User: The target is a YunC family protein from Candidatus Methanomethylicales: MIEISQIENLNAIGIKVSMPGAPPLILIRGTRGALFCGYLNTEVAERLGLAAAIVGGVKNFEEMLEKPVTYSTRKAIELGVKPGMSGRDALNLLI

The starting nanobody, numbered sequentially: QVQLQESGGGLVQPGGSLRLSCAASGSSLSRLVTGWYRQDPGKGRELVALISVGGSTYYAGSVKGRFTISRDNAKNTVYLEMSSLKPEDTAVYYCNAEPVNRISDEDDFWGQGTQVTVSS

Computed backbone of the complex, before any changes:
Amino acid sequence: MIEISQIENLNAIGIKVSMPGAPPLILIRGTRGALFCGYLNTEVAERLGLAAAIVGGVKNFEEMLEKPVTYSTRKAIELGVKPGMSGRDALNLLI
Amino acid sequence: QVQLQESGGGLVQPGGSLRLSCAASGSSLSRLVTGWYRQDPGKGRELVALISVGGSTYYAGSVKGRFTISRDNAKNTVYLEMSSLKPEDTAVYYCNAEPVNRISDEDDFWGQGTQVTVSS
Repeated sequence: MIEISQIENLNAIGIKVSMPGAPPLILIRGTRGALFCGYLNTEVAERLGLAAAIVGGVKNFEEMLEKPVTYSTRKAIELGVKPGMSGRDALNLLI
Repeated sequence: QVQLQESGGGLVQPGGSLRLSCAASGSSLSRLVTGWYRQDPGKGRELVALISVGGSTYYAGSVKGRFTISRDNAKNTVYLEMSSLKPEDTAVYYCNAEPVNRISDEDDFWGQGTQVTVSS
């Protein structure tokens, strides 16, 4: 139901929560920001000043690292995270 | 509910140019993340270029400086301008559109693909 693991040998923690009747909630948290699945509300994330990037349509941590970022908050952009980057490249800028 | 139709593919000599178009119906591309992918037989699709909702662009390293993605909101169309084409650019090119907050594979849309062949 809930999976928590260190992502590879990076300073990052992945969290996956199974959802009844819905795709899982997945995030990978670095020290400076995080990758989120499509559940993240972008307006809230921007208002909070969160360094966040969305990698949508993912079922596990591997997919989150492989697929491209579709949205990067203003704070994540300041760290160099841009749409189109793989989740892995984005994560390396958030640890 | 979003239908994508690619066009502009074809046979071209090395060093040549092509312009791919992806016309959309059913929803505005201005609200979607759109991109071009390419695929060799038996392999997965590779992201070539992406344009965000806000208009920022991304290019794969193998095409940066040679390809340009753009979006015309009035025509609801995304373009890929390809120049200095190489034999290794040969592939089927697919247009993709998805919401920023994609939840599942059912949330994104693909065209049928258009063949680009670079051959002397």

Reply: Every structure and binding outcome here is computed, not measured.

User: The first candidate changes binder valine 33 to alanine, serine 56 to lysine and glutamate 98 to glutamine. Val33 and Glu98 pack against target Thr70; Ser56 grazes target Pro83. Is affinity likely to rise or fall?

Reply: It likely falls sharply. No reliable binding arrangement emerges, and no single substitution can be blamed.

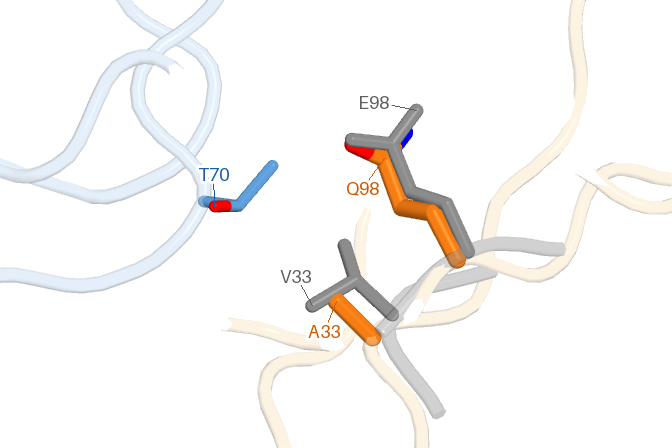
Glutamate 98 to glutamine and valine 33 to alanine near Thr70, with old side chains gray, new ones orange and target residues blue. Throughout, dashed lines are the polar contacts of just the one model drawn; the text follows the consensus of the predictions, so the two can differ.

User: Should we expect improvement from valine 33 to asparagine, tyrosine 58 to phenylalanine and serine 104 to leucine? The originals meet target Thr70, Gly84 and, lightly, Pro23 and Gly57, respectively.

Reply: No, expect a decline. Asn33 hydrogen-bonds to Thr70's backbone, Phe58 keeps Gly84, and Leu104 reaches target Pro23, Val58 and Lys59. However, binder Leu50 loses Gly84 and binder Asp105 loses its salt bridge to target Lys67, perhaps outweighing those gains.

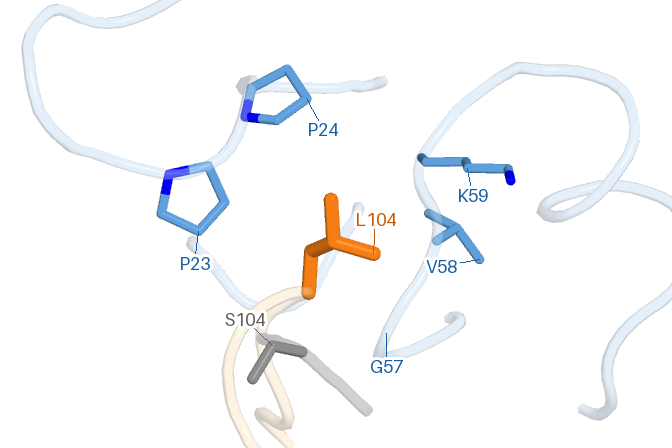
Serine 104 to leucine near target Pro23, Val58 and Lys59.

User: Take serine 56 to glycine, asparagine 101 to serine and serine 104 to arginine. Both original serines make glancing contacts; Asn101 hydrogen-bonds to the target backbone at Gly38 and Leu40. Is predicted binding tighter?

Reply: No, it is predicted to be weaker. Gly56 in the binder makes no lasting contact, Arg104 meets target Pro23, and Ser101 touches Gly38 without those hydrogen bonds, whose loss may contribute.

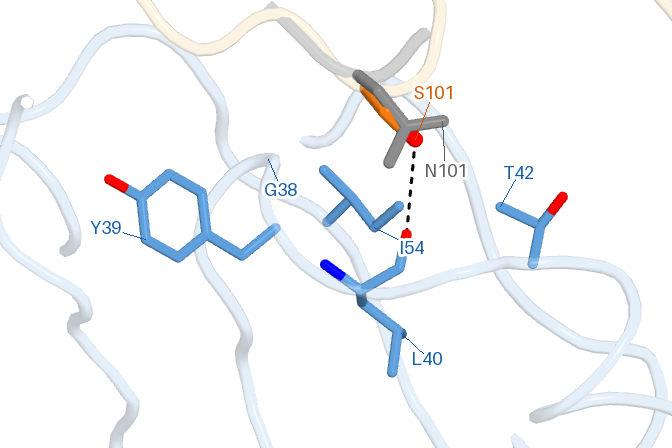
Asparagine 101 to serine near target Gly38 and Leu40.

User: Is arginine 102 to alanine predicted to give tighter binding, and so worth synthesizing? This CDR3 arginine lies against target Gly56 and Gly57, hydrogen-bonding to both, near target Lys67.

Reply: Yes, likely worth it; this becomes the current lead. Ala102 keeps the Gly56 packing and the backbone bond to Gly57. Removing a positive charge beside Lys67 may help, although binder Asp105 loses its bridge there.

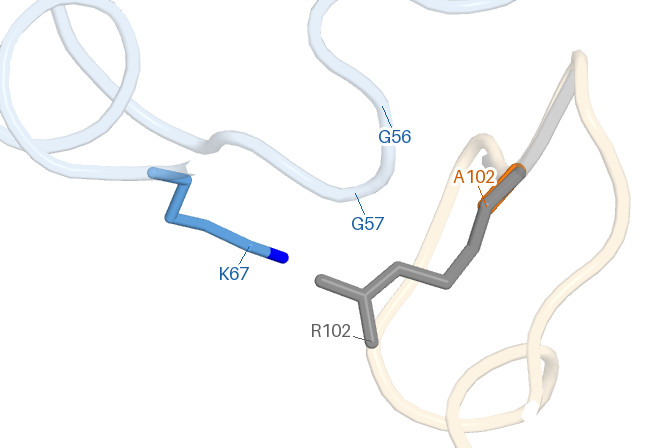
Arginine 102 to alanine near target Gly56, Gly57 and Lys67.

User: Classify aspartate 108 to glutamate: enhancing, neutral or detrimental? This CDR3 aspartate only brushes target Lys67.

Reply: Predicted to be enhancing, so it joins the current lead. Glu108 forms a salt bridge with Lys67, probably because its extra methylene brings the charge within reach.

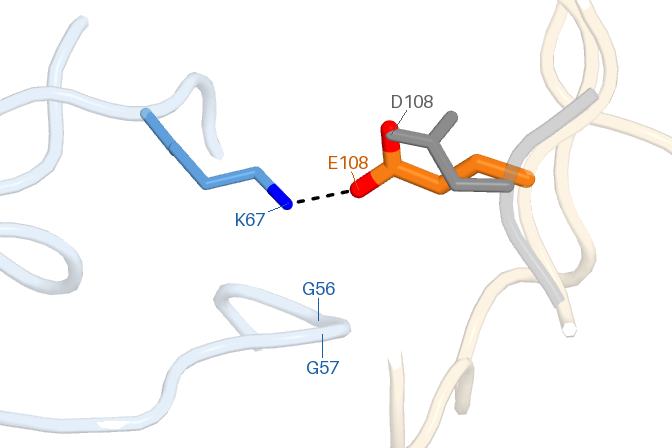
Aspartate 108 to glutamate near target Lys67.

User: Assess valine 33 to glutamine, alanine 102 to threonine and aspartate 105 to glycine. Val33 touches target Thr70, Ala102 meets target Gly56 and Gly57, and Asp105 now pairs with target Lys59.

Reply: A large affinity loss is likely, with no dependable placement on the target. Glycine cannot keep the salt bridge, but the three effects are inseparable.

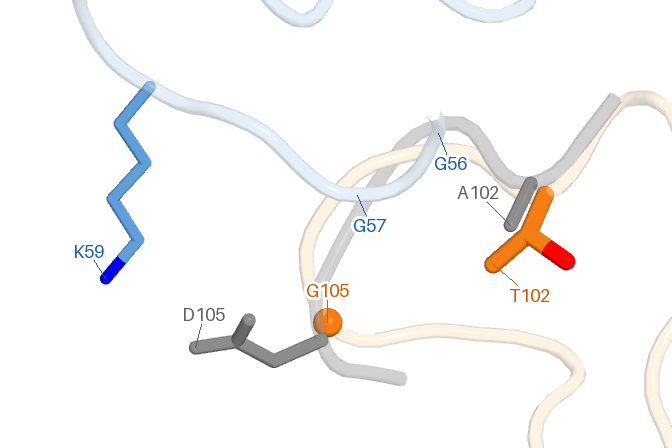
Alanine 102 to threonine and aspartate 105 to glycine near target Gly56, Gly57 and Lys59.

User: Would serine 56 to proline improve the binder? This CDR2 serine skims target Pro83.

Reply: No, a decline is expected. Pro56 has no stable contact, and binder Leu50 loses target Pro68. Proline's rigid backbone may reshape the loop.

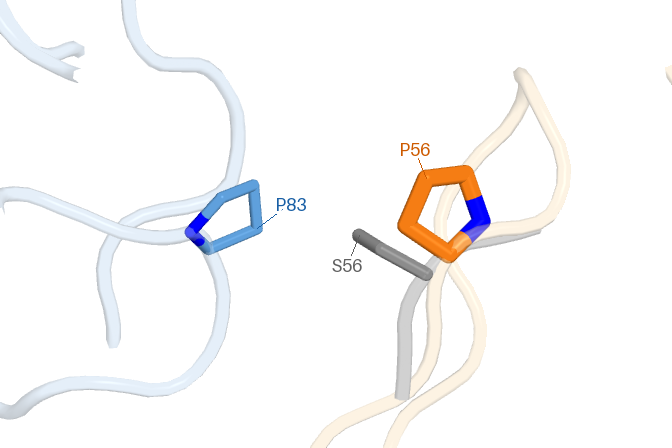
Serine 56 to proline near target Pro83.

User: Is isoleucine 103 to aspartate expected to bind more tightly than the current lead? Ile103, in CDR3, rests on target Pro23, Gly38 and Tyr39.

Reply: No, far less tightly in the predictions. Asp103 keeps those neighbors and hydrogen-bonds to Gly38's backbone, while binder Ala102 loses target Gly56. Stripping water from a charge on this largely nonpolar patch probably costs more than the bond repays.

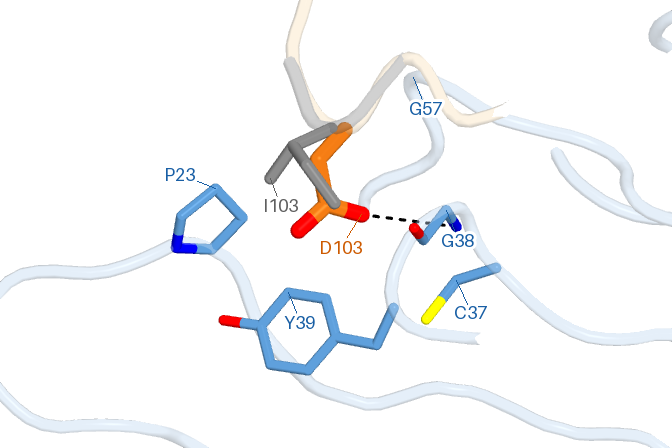
Isoleucine 103 to aspartate near target Pro23, Gly38 and Tyr39.

User: Is valine 33 to isoleucine worth making? Val33, in CDR1, sits against target Thr70.

Reply: No, it probably binds much worse. Ile33 still touches Thr70, but binder Glu98 no longer does, suggesting little room for an extra carbon.

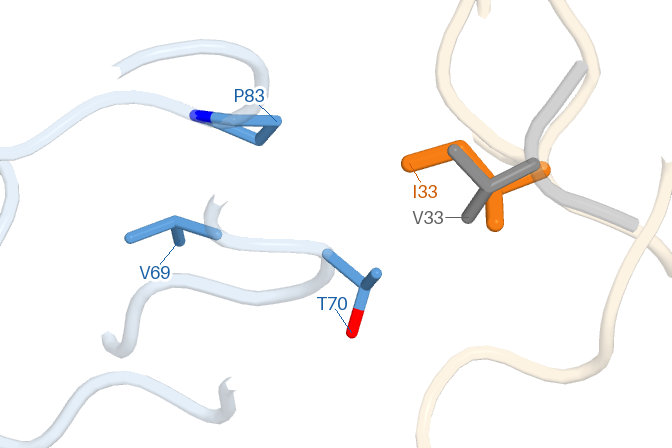
Valine 33 to isoleucine near target Thr70.

User: How would you classify serine 56 to threonine, tyrosine 58 to phenylalanine and asparagine 101 to histidine together? The originals touch target Pro83 (faintly), Gly84 and Gly38, respectively.

Reply: Detrimental, as modelled. Thr56 and Phe58 keep similar contacts, while His101 hydrogen-bonds to the target backbone at Gly38 and Leu40 and meets Thr42. These contacts do not explain the decline.

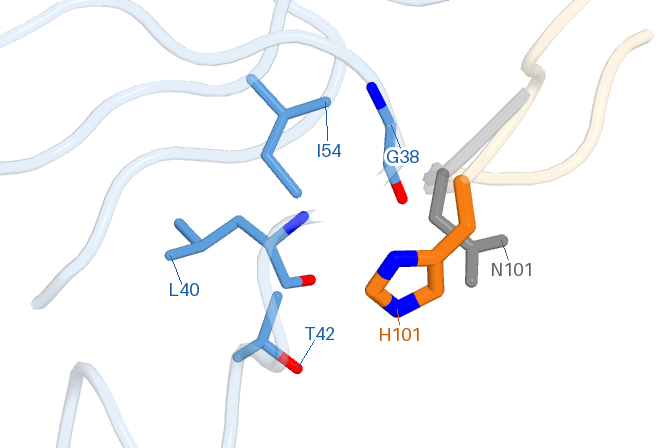
Asparagine 101 to histidine near target Gly38, Leu40 and Thr42.

User: Consider glutamate 98 to glutamine, valine 100 to glutamate and isoleucine 103 to leucine. Glu98 touches target Thr70; Val100 bonds to Thr70 through its backbone and packs against target Tyr71; Ile103 covers target Pro23, Gly38 and Tyr39. Gain or loss?

Reply: A gain in affinity is likely, and all three enter the current lead. Their contacts are unchanged, so the cause is unclear. Moving the charge or refining the fit at 103 could help, but neither is isolated.

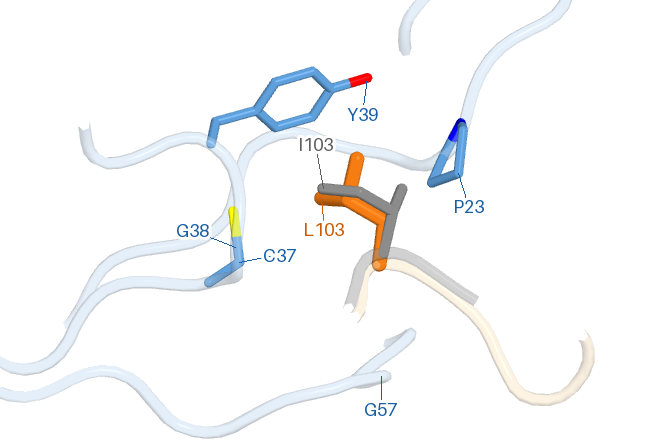
Isoleucine 103 to leucine near target Pro23, Gly38 and Tyr39.

User: If we introduce leucine 103 to serine, should we expect binding to improve? Leu103 covers that same target patch.

Reply: No, expect a decline. Ser103 only grazes target Pro23, Tyr39 and Gly57. Together with the aspartate result, this suggests the position needs nonpolar bulk.

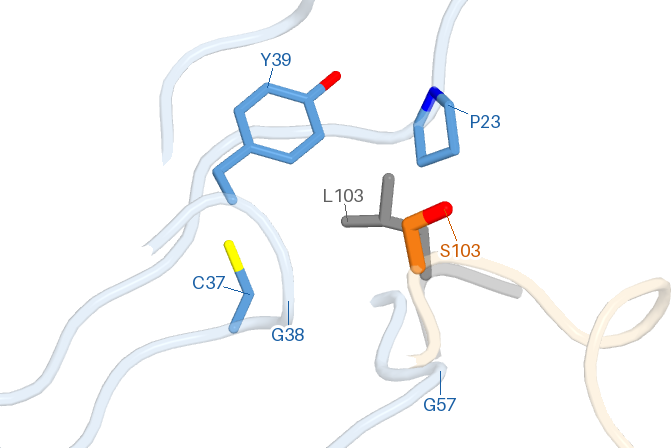
Leucine 103 to serine near target Pro23, Gly38 and Tyr39.

User: Is serine 104 to threonine predicted to tighten binding? Ser104 lightly touches target Pro23 and Gly57.

Reply: No, predicted binding is about as tight, and the current lead stays. Thr104 packs against Pro23, but the added methyl apparently contributes little.

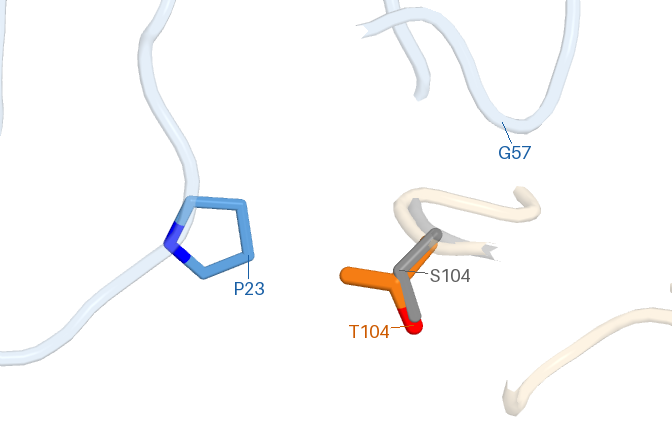
Serine 104 to threonine near target Pro23 and Gly57.

User: Does serine 52 to tyrosine merit synthesis? Ser52, in CDR2, sits against target Pro83.

Reply: No, it probably binds far worse. Tyr52 reaches target Thr70 and hydrogen-bonds to the target backbone at Pro83 and Gly84. However, binder Val33 loses Thr70 and binder Leu50 loses Pro83 and Gly84, so the ring seems to crowd out its neighbors.

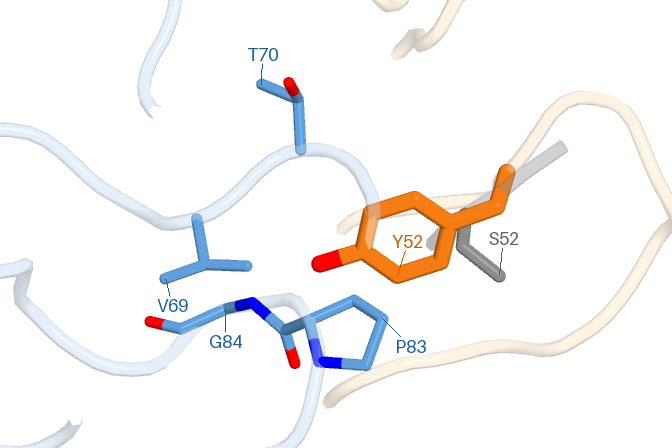
Serine 52 to tyrosine near target Thr70, Pro83 and Gly84.

User: Is tyrosine 58 to histidine enhancing, neutral or detrimental? Tyr58, in CDR2, lies on target Gly84 and Met85.

Reply: Predicted to be neutral, so tyrosine stays. His58 keeps Gly84 and hydrogen-bonds to its backbone, perhaps offsetting the lost Met85 contact.

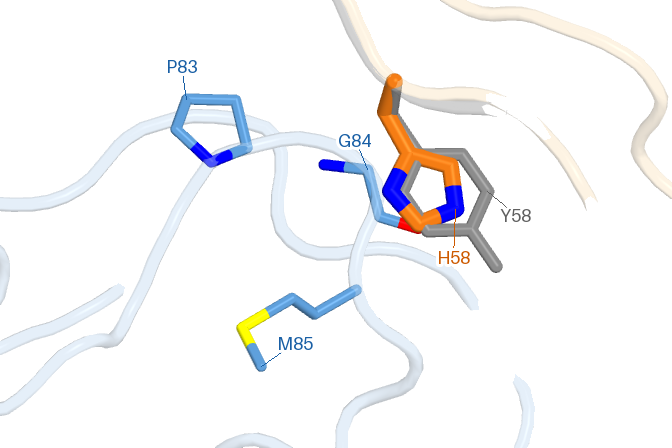
Tyrosine 58 to histidine near target Gly84 and Met85.

User: Is leucine 50 to serine expected to gain or lose affinity? Leu50, in CDR2, spans target Pro68, Pro83 and Gly84.

Reply: It likely loses affinity. Ser50 merely brushes Gly84, and is presumably too small and polar to cover the prolines.

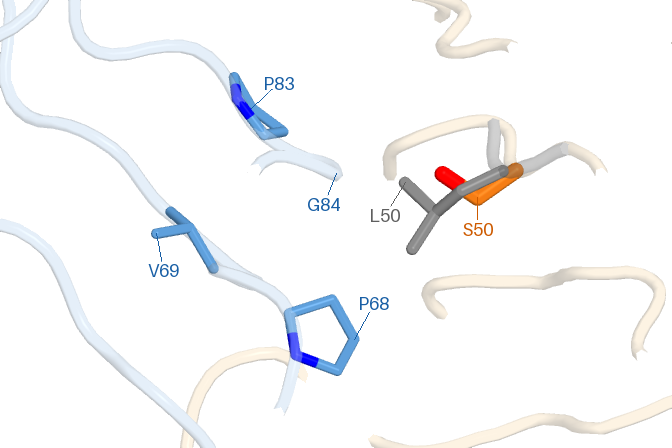
Leucine 50 to serine near target Pro68, Pro83 and Gly84.

User: Should tyrosine 58 to glycine help? The ring covers target Gly84 and Met85.

Reply: No, expect weaker binding. Gly58 only skims target Pro83, though binder Ser56 now packs there. Since histidine is tolerated, a ring over Gly84 seems useful.

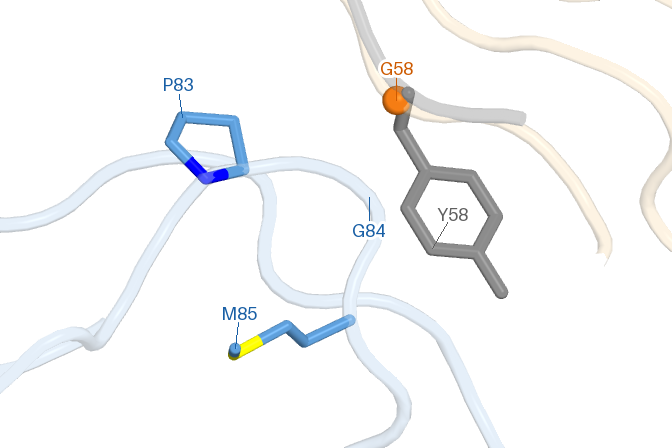
Tyrosine 58 to glycine near target Pro83, Gly84 and Met85.

User: Is alanine 102 to arginine predicted to bind more tightly than the current lead? Ala102 touches target Gly56 and shares a backbone bond with target Gly57.

Reply: No, about equally in the predictions, so alanine stays. Arg102 regains its Gly56 hydrogen bond and Gly57 packing but sits near target Lys67, which loses its bridge to binder Glu108. These effects may cancel, so alanine's earlier advantage seems to depend on the surrounding sequence.

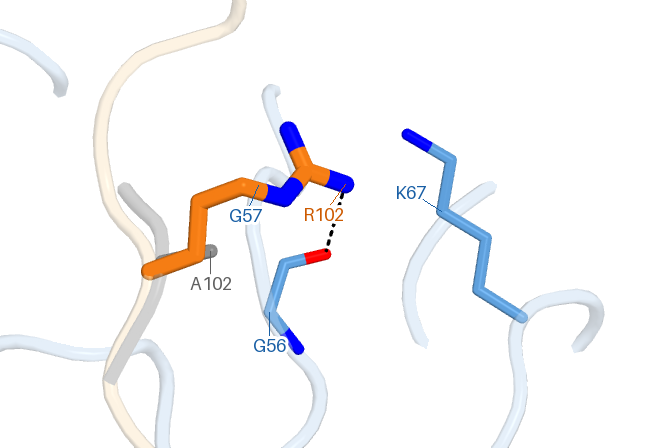
Alanine 102 to arginine near target Gly56, Gly57 and Lys67.

User: Which design is best overall, and what does this target want?

Reply: The best is the current lead: QVQLQESGGGLVQPGGSLRLSCAASGSSLSRLVTGWYRQDPGKGRELVALISVGGSTYYAGSVKGRFTISRDNAKNTVYLEMSSLKPEDTAVYYCNAQPENALSDEDEFWGQGTQVTVSS

It carries glutamate 98 to glutamine, valine 100 to glutamate, arginine 102 to alanine, isoleucine 103 to leucine and aspartate 108 to glutamate. It is predicted to bind far better than the starting nanobody, with a confidently modelled interface.

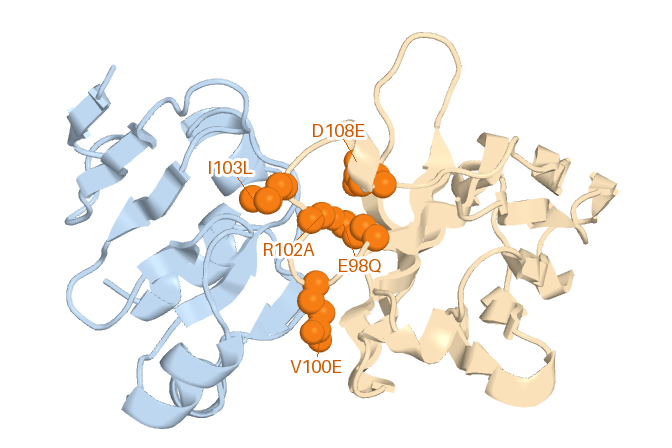
The final complex, with the target pale blue, the binder pale orange and changed side chains as orange spheres.

The predictions favor nonpolar bulk at binder position 103, over target Pro23, Gly38 and Tyr39, and at 50, over target Pro68, Pro83 and Gly84. They also favor a ring at 58 over target Gly84, and compact Val33 and Ser52 against target Thr70 and Pro83.

In CDR3, the backbone at 100 and 102 bonds to target Thr70 and Gly57, with Gln98 also on Thr70 and Asn101 on target Gly38. Acidic side chains meet the target's lysines: Asp105 pairs with Lys59, and at 108 the longer glutamate is favored for reaching Lys67.

Avoid enlarging binder positions 33 or 52, placing aspartate or serine at 103, shrinking 50, removing the ring at 58, or putting proline at 56. New hydrogen bonds do not appear to compensate for disrupted packing.